# Mutating a nanobody against a HicB-like antitoxin

The target is a bacterial protein containing a HicB-like antitoxin domain. Its binding site combines β-strands, their neighbouring loops and a helical face, mixing acidic patches with hydrophobic surface.

Target sequence: MRVATTHRYVVVLKPTVYEDEVGYTVNVPSLPGCISEGDTVEEALDNAKEAIEAYLLSLKDRGLPIPPSDEVVTSLEVALREE

Starting nanobody: QVQLQESGGGLVQAGGSLRLSCAAAGRTSSIKSMGWFRQAPGKEREFVGTMFFKFRKTYYADSVKGRFIISRDNAKNTVYLQMNSLKPEDTAVYYCAAPLKRGWNPLAIDYWGQGTQVTVSS

This is the structural model for those sequences.
């Protein structure tokens, strides 16, 4: 029994709207140009997973290193002054 | 299955405009996005921009953002690249590209056009 290597990437999910239809796009900061969409959050993430898998397979086939996901996600609180 | 054909390339002076077309034929209903790449002599093929058809969401490389506009006609078989404020650095063979899925992956494109030459003179 063989265990697949697991790779973890930060994804950025954004809602989008066109002609009263709502959808979602996903980009992968560590994988330039890796972009997906879907009608729901689940579908967009599933499509992004498929795109990431294809991206990594292409790198492997070319003998190129797999980029690590080294982004750090954090938040800052900012006070906006009224003027 | 799907054939992509670019047209509209040519010679243009710096600062000028040019519009490329990409016509898709065959089983086009499976195509959910189309985009453009370019390749200058001696360089690797470079992502230019893409449009996802359902929500008309576009993405552009930083080098062309604000100057190039991707659009699609209502027949849903042709995508355009409007290139404005052209620079000599935009000189390249431009390729239309389409993936089979709703995921865009510039390293694993399923369909390519034959390419059309754009030359921007100074």
């Amino acid at each position: 029994m063989r265990v697949a290597t697991t790779h973890r990437y930060v994804v950025v999910l954004k809602p989008t709207v066109y002609e009263d239809e709502v959808g979602y796009t996903v980009n992968v900061p560590s994988l330039p140009g890796c972009i997906s969409e879907g009608d729901t959050v689940e579908e967009a993430l599933d499509n992004a997973k498929e795109a990431i898998e294809a991206y990594l397979l292409s790198l492997k086939d070319r003998g190129l290193p797999i980029p690590p996901s080294d982004e750090v996600v954090t938040s800052l609180e900012v006070a906006l002054r009224e003027e | 299955q799907v054939q992509l054909q670019e047209s509209g390339g040519g010679l243009v002076q710096a600062g000028g405009s040019l519009r490329l077309s990409c016509a898709a034929a065959g089983r086009t209903s499976s195509i959910k996005s189309m985009g453009w790449f370019r390749q200058a002599p001696g360089k690797e093929r470079e992502f230019v921009g893409t449009m996802f058809f359902k929500f008309r969401k576009t993405y552009y490389a930083d080098s062309v953002k604000g100057r190039f506009i991707i659009s699609r006609d209502n027949a849903k078989n042709t995508v355009y690249l409007q290139m404005n404020s052209l620079k000599p650095e935009d000189t390249a063979v431009y390729y239309c590209a389409a993936p089979l899925k709703r995921g865009w992956n510039p390293l694993a494109i399923d369909y390519w056009g034959q390419g059309t030459q754009v030359t921007v003179s100074s």

All structures and binding outcomes here are in silico predictions, not measurements. Residues are numbered sequentially along each chain, without an antibody numbering scheme. Each design mutates the best binder so far, called the baseline, and is compared with it.

## Design 1: p.Arg56Phe/p.Leu107Phe

The p.Arg56Phe/p.Leu107Phe form of the binder is predicted to grip the target about as tightly as the baseline. In CDR2, Phe56 still lies against target Tyr18 but cannot make arginine's hydrogen bond to it. In CDR3, Phe107 keeps leucine's packing on target Tyr55, Leu59 and Arg62 and adds Ser58, while a backbone hydrogen bond to Arg62 disappears. Binder Phe47 also meets target Ile35. Gains and losses may cancel, and neither mutation is kept.

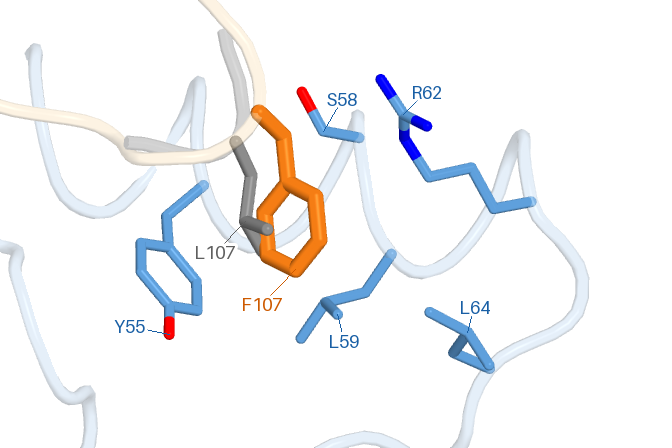
The p.Leu107Phe mutation, with the old side chain gray, the new one orange and target residues, including Tyr55, Ser58, Leu59 and Arg62, blue. These views use one predicted model apiece and draw its polar contacts as dashes; a bond that most other predictions lack is treated as absent in the text.

## Design 2: p.Phe55Leu

Here's my read on p.Phe55Leu: probably no real difference in predicted affinity. Binder Phe55, in CDR2, rests on the target's strand residues Thr16, Glu21, Val22 and Gly23. Leucine reaches all but Val22, suggesting that a sizeable hydrophobic group can serve without being aromatic. Phe55 stays.

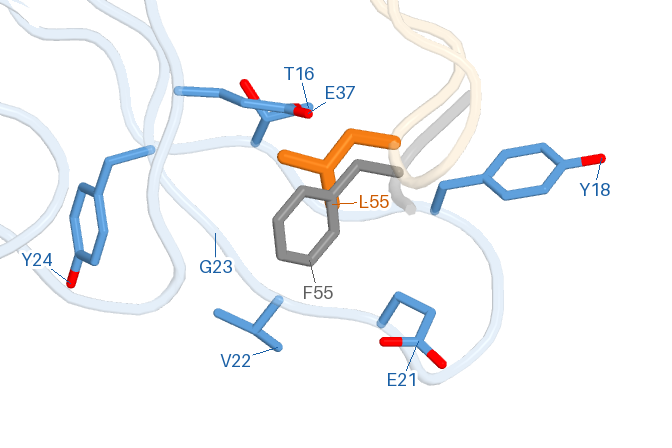
The p.Phe55Leu mutation beside target Thr16, Glu21, Val22 and Gly23.

## Design 3: p.Asn105Thr/p.Leu107Tyr

For modelled binding, p.Asn105Thr/p.Leu107Tyr is beneficial. In CDR3, Asn105 leans on target Tyr55, whereas Thr105 only grazes target Gly33. Tyr107 keeps leucine's packing on target Tyr55 and Arg62 and gains Ser58, giving up Leu59 and the backbone hydrogen bond. A ring with a polar tip may suit this partly polar helical surface, but the contacts show no obvious gain and neither mutation can be credited alone. Both enter the baseline.

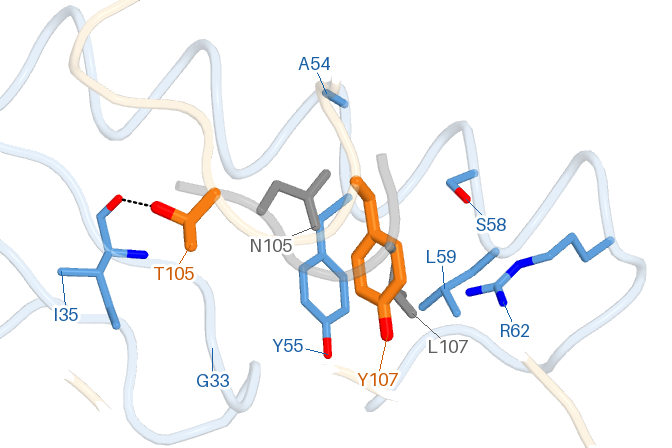
The p.Asn105Thr/p.Leu107Tyr pair near target Gly33, Tyr55, Ser58 and Arg62.

## Design 4: p.Arg102His

The p.Arg102His mutation weakens predicted binding. Binder Arg102, in CDR3, lies along target Glu37 and Gly38 and forms salt bridges with Glu37, Asp39 and Glu43. Histidine's placement is too uncertain to assign contacts. Being shorter and mostly uncharged, it is probably a poor partner for this acidic cluster. Arg102 remains.

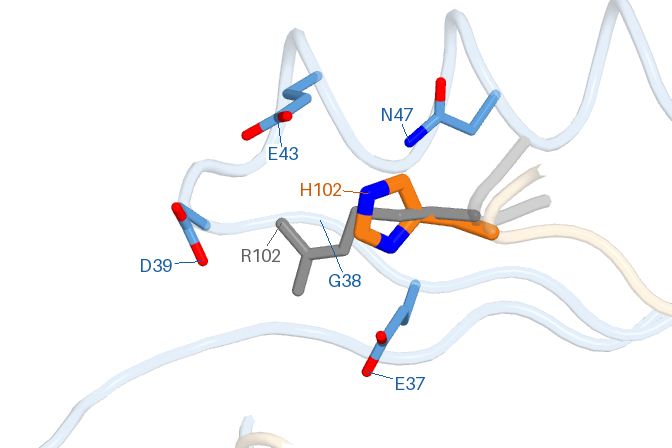
The p.Arg102His mutation with target Glu37, Gly38, Asp39 and Glu43.

## Design 5: p.Tyr107His

The binder with p.Tyr107His is expected to roughly match the baseline. The smaller ring keeps target Ser58 and trades Tyr55 and Arg62 for Ala54, while binder Pro106 loses its packing on target Gly33. Position 107 seems to tolerate different ways of resting on the helix. Tyr107 is retained.

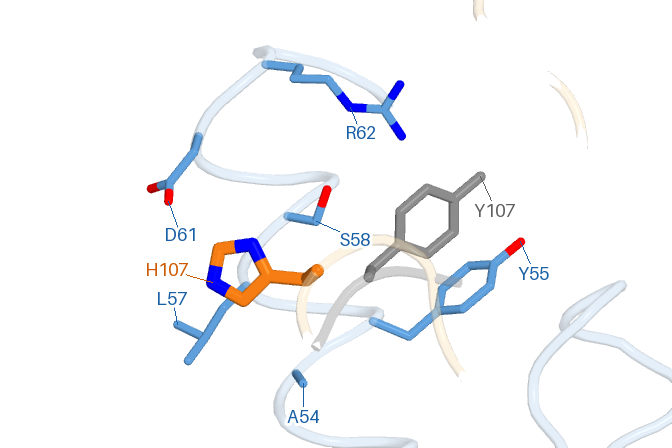
The p.Tyr107His mutation near target Ala54, Tyr55, Ser58 and Arg62.

## Design 6: p.Gly103Trp

The p.Gly103Trp form grips the target more tightly in the model. Lacking a side chain, Gly103 in CDR3 only skims target Ile35, Ser36 and Ala51. Tryptophan spans from Ser36 on the strand to Asn47, Glu50, Ala51 and Ala54 on the helix, and hydrogen-bonds to Glu50.

Binder Thr105 also gains a hydrogen bond to the backbone of target Ala51, while binder Lys101 loses its salt bridge with Glu50. Filling the space between strand and helix probably outweighs that loss. Trp103 joins the baseline.

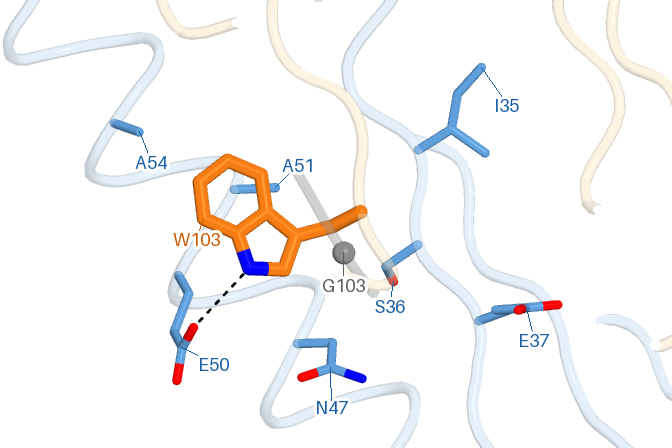
The p.Gly103Trp mutation among target Ser36, Asn47, Glu50, Ala51 and Ala54.

## Design 7: p.Trp103Ile

My read on p.Trp103Ile: probably a loss in computed affinity. Isoleucine keeps target Asn47, Glu50 and Ala51, but misses Ser36 and Ala54 and offers no hydrogen bond. Binder Lys101 regains its salt bridge and Phe55 picks up target Glu37, while Pro106 loses target Gly33. A compact, branched side chain apparently covers too little of this space. Trp103 stays.

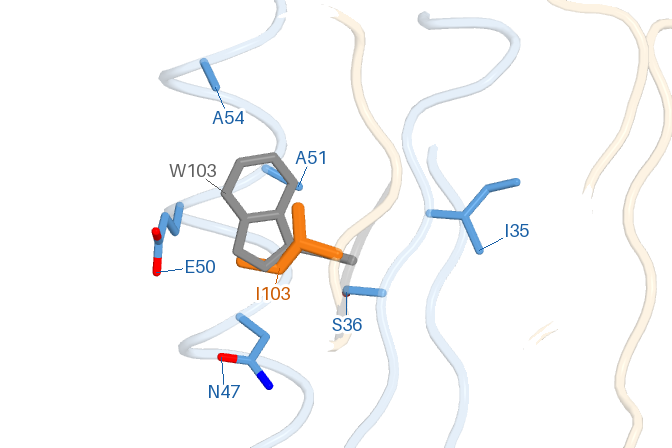
The p.Trp103Ile mutation with target Ser36, Asn47, Glu50, Ala51 and Ala54.

## Design 8: p.Phe55Thr

For predicted binding, p.Phe55Thr is harmful. In this baseline, binder Phe55 covers target Thr16, Tyr18, Glu21, Val22 and Gly23. Threonine holds only Thr16, and a new salt bridge from binder Lys54 to target Glu21 does not compensate. Since leucine is tolerated here, the likely problem is lost hydrophobic bulk. The mutation is dropped.

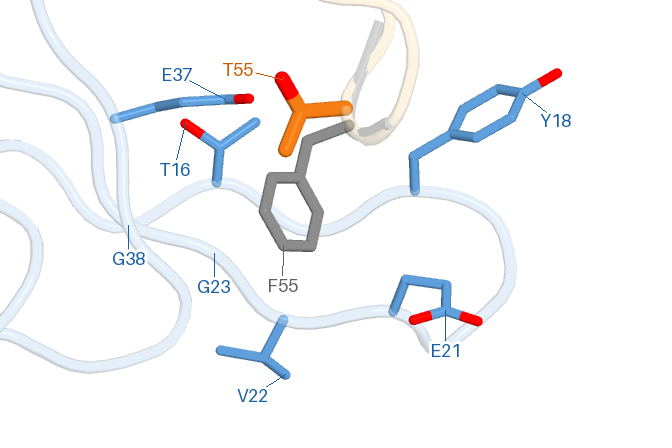
The p.Phe55Thr mutation near target Thr16, Tyr18, Glu21, Val22 and Gly23.

## Design 9: p.Trp103Phe

The p.Trp103Phe mutation leaves modelled binding essentially unchanged. Phenylalanine loses target Ala54 and the hydrogen bond to Glu50, but still spans from Ser36 to Asn47, Glu50 and Ala51. Binder Lys101 again pairs with Glu50, perhaps offsetting the missing bond. Alongside glycine and isoleucine, this suggests that a broad ring reaching both strand and helix is what matters. The baseline keeps Trp103.

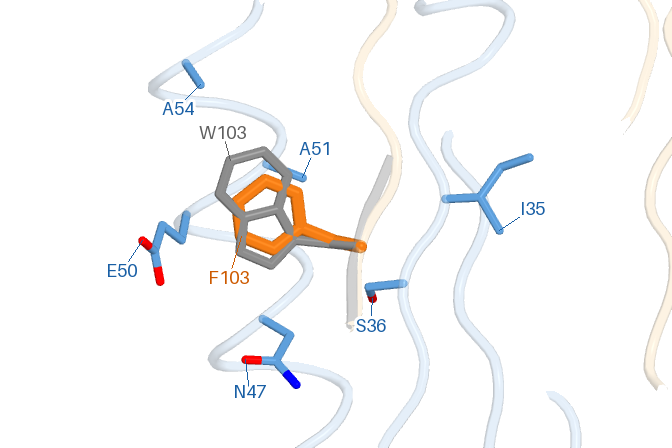
The p.Trp103Phe mutation beside target Ser36, Asn47, Glu50 and Ala51.

## Design 10: p.Thr105Met

The binder with p.Thr105Met is predicted to underperform the baseline. Threonine's hydrogen bond to the backbone of target Ala51 gives way to methionine packing on target Ala54 and Tyr55. A small polar residue may fit this close to the helix better than a long nonpolar one. Thr105 remains.

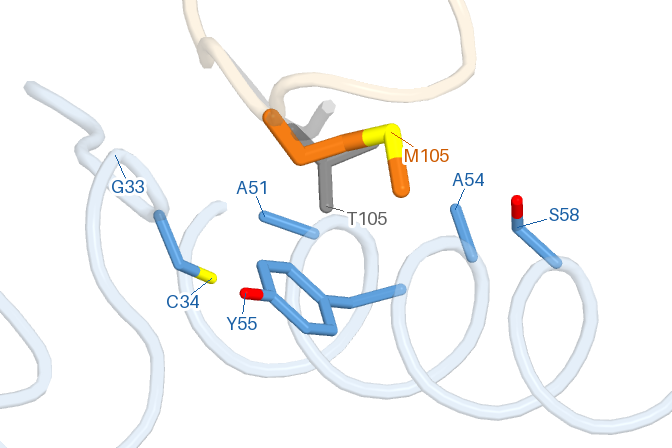
The p.Thr105Met mutation near target Ala51, Ala54 and Tyr55.

## Design 11: p.Phe55His/p.Tyr107Arg

The p.Phe55His/p.Tyr107Arg form is expected to grip the target far less tightly. Of the strand patch covered by binder Phe55, the more polar histidine keeps only Gly23. Where Tyr107 rests on target Ser58 and Arg62, arginine retains only Arg62, bringing positive charges together. Lost packing and repulsion are both plausible causes, and this design cannot separate them. Neither mutation is kept.

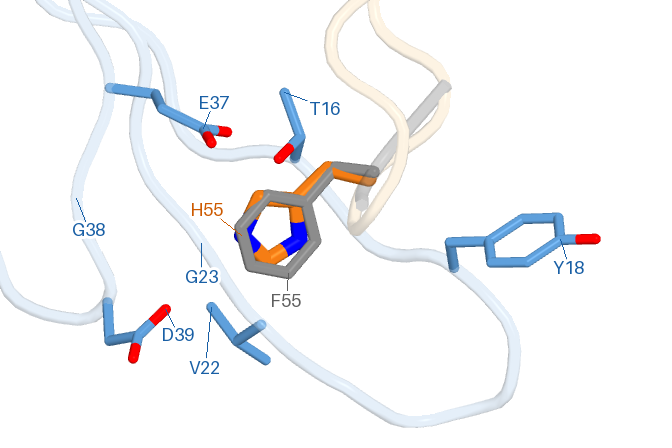
The p.Phe55His mutation with target Thr16, Tyr18, Val22 and Gly23.

## Design 12: p.Lys57Ser

My read on p.Lys57Ser: probably a gain in predicted affinity. Lys57, in CDR2, presses against target Thr25, whereas serine only brushes Thr16, Thr25 and Glu37. Binder Phe55 gains packing on target Glu37, and Thr105 loses its hydrogen bond to target Ala51. Removing a long side chain may let CDR2 settle against the strands, though the contacts give only a partial explanation. Ser57 enters the baseline.

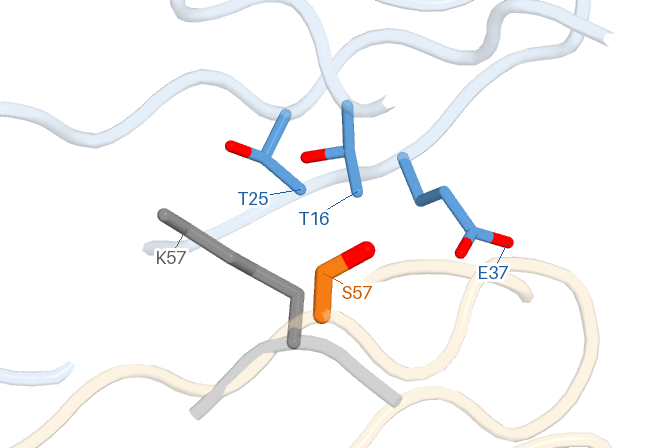
The p.Lys57Ser mutation beside target Thr16, Thr25 and Glu37.

## Design 13: p.Phe53Leu

For computed binding, p.Phe53Leu is harmful. Neither residue at this CDR2 position makes lasting contact with the target, so the contacts do not explain the loss. Phe53 might support the loop that presents binder Phe52 and Phe55, and it stays.

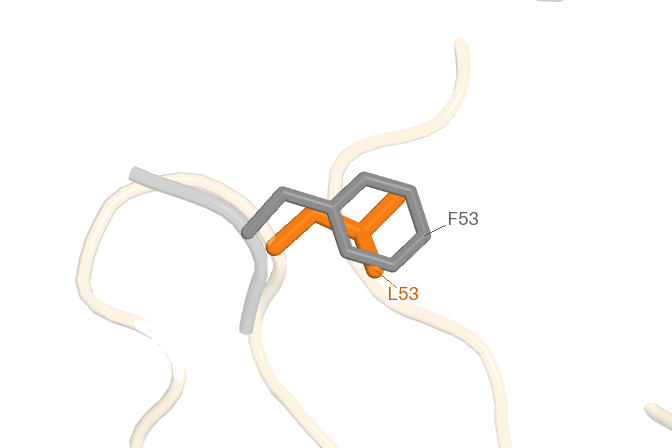
The p.Phe53Leu mutation, with no target residue close enough to draw.

## Design 14: p.Ser30Ile

The p.Ser30Ile mutation leaves predicted binding about the same. Neither serine nor isoleucine at this CDR1 position engages the target consistently, so the added hydrophobic surface presumably has no partner. Ser30 is retained.

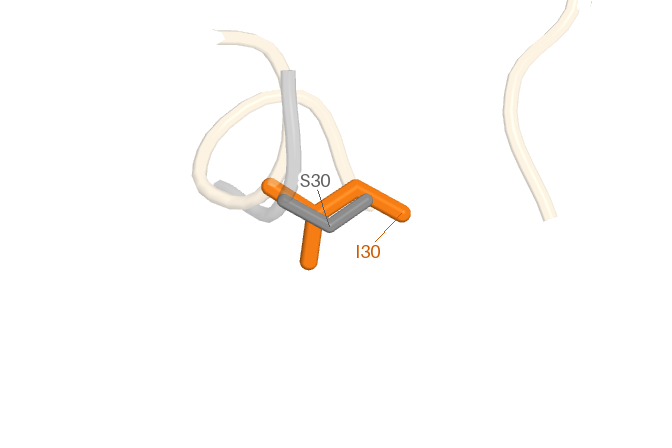
The p.Ser30Ile mutation, with no target residue near enough to show.

## Design 15: p.Ser29Asp

The binder with p.Ser29Asp roughly matches the baseline in the model. This CDR1 position stays clear of the target with either side chain. A salt bridge between binder framework residue Glu44 and target Arg62 disappears, without evident cost. Ser29 stays.

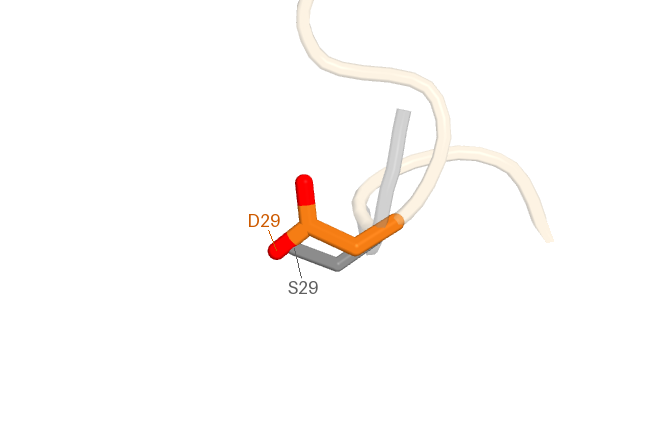
The p.Ser29Asp mutation, too far from the target for any of its residues to appear.

## Design 16: p.Ser33Ala/p.Pro99Ser

The p.Ser33Ala/p.Pro99Ser form is predicted to hold the target about as tightly as the baseline. Binder positions 33, in CDR1, and 99, in CDR3, lack stable target contacts before and after. Binder Phe55 loses its packing on target Glu37, which suggests that this contact alone does not explain the gain from Ser57. Neither mutation is carried forward.

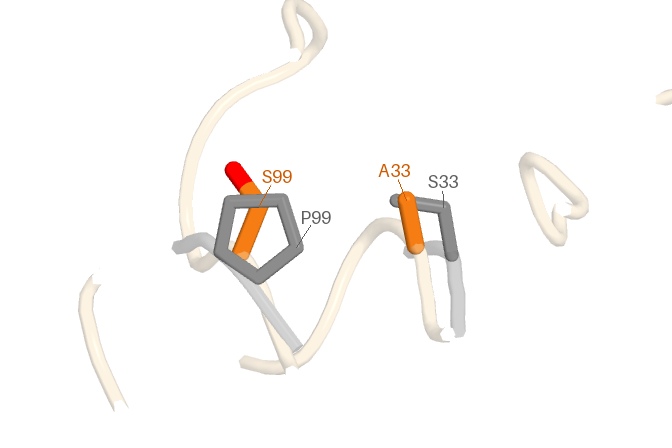
The p.Ser33Ala/p.Pro99Ser pair, with no target residue within drawing range.

## Design 17: p.Thr105Leu

My read on p.Thr105Leu: probably a loss in modelled affinity. Thr105 now rests on target Tyr55. Leucine adds Cys34, Ala51 and Ala54, but binder Trp103 loses its hydrogen bond to target Glu50. As with methionine, broader packing accompanies weaker predicted binding, perhaps because extra bulk disturbs how CDR3 sits. Thr105 is kept.

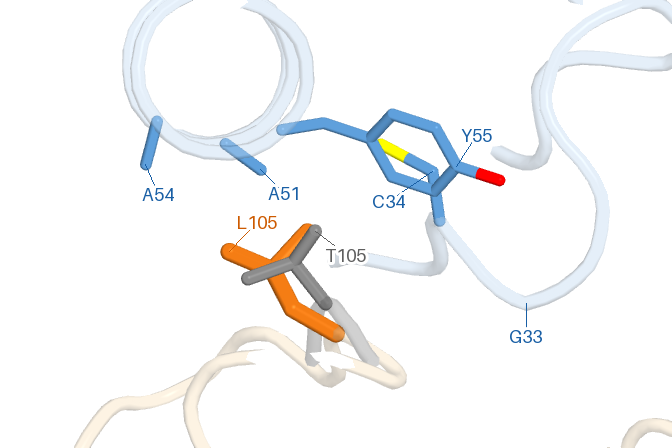
The p.Thr105Leu mutation among target Cys34, Ala51, Ala54 and Tyr55.

## The resulting binder

The best binder overall is design 12, carrying p.Lys57Ser/p.Gly103Trp/p.Asn105Thr/p.Leu107Tyr. It is predicted to bind far better than the starting nanobody, with moderate confidence in the modelled interface.

Final sequence: QVQLQESGGGLVQAGGSLRLSCAAAGRTSSIKSMGWFRQAPGKEREFVGTMFFKFRSTYYADSVKGRFIISRDNAKNTVYLQMNSLKPEDTAVYYCAAPLKRWWTPYAIDYWGQGTQVTVSS

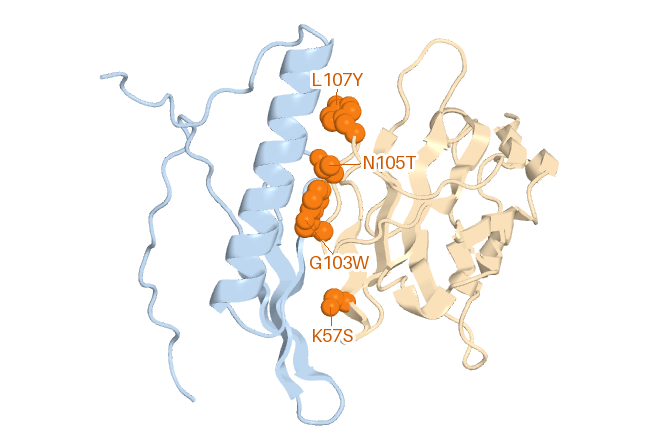
The whole final complex, with the target pale blue, the binder pale orange and the side chains that differ from the start as orange spheres.

## What this target wants from a binder

The predictions favor an interface carried by CDR3 and CDR2. In CDR3, they favor arginine at 102 facing target Glu37, Asp39 and Glu43, and a broad aromatic at 103, tryptophan or phenylalanine, between strand and helix. Backbone hydrogen bonds from binder Arg102 and Trp104 to target Glu37 and Ile35 hold this loop along the strand. Position 105 does better with threonine than with larger hydrophobic residues, while 107 accepts tyrosine or histidine against the helix.

In CDR2, the predictions favor phenylalanine or leucine at 55, serine over lysine at 57, and keeping Phe53 despite its lack of direct contact. Binder Phe52, Lys54, Arg56 and Tyr59 also meet the target, as do framework residues Glu44 and Phe47, but none is tested alone. The CDR1 mutations tried offer no predicted gain.

The choices to avoid are histidine at 102, glycine or isoleucine at 103, methionine or leucine at 105, and threonine at 55. Histidine at 55 and arginine at 107, beside target Arg62, are also suspect, although their large predicted loss is seen only in combination.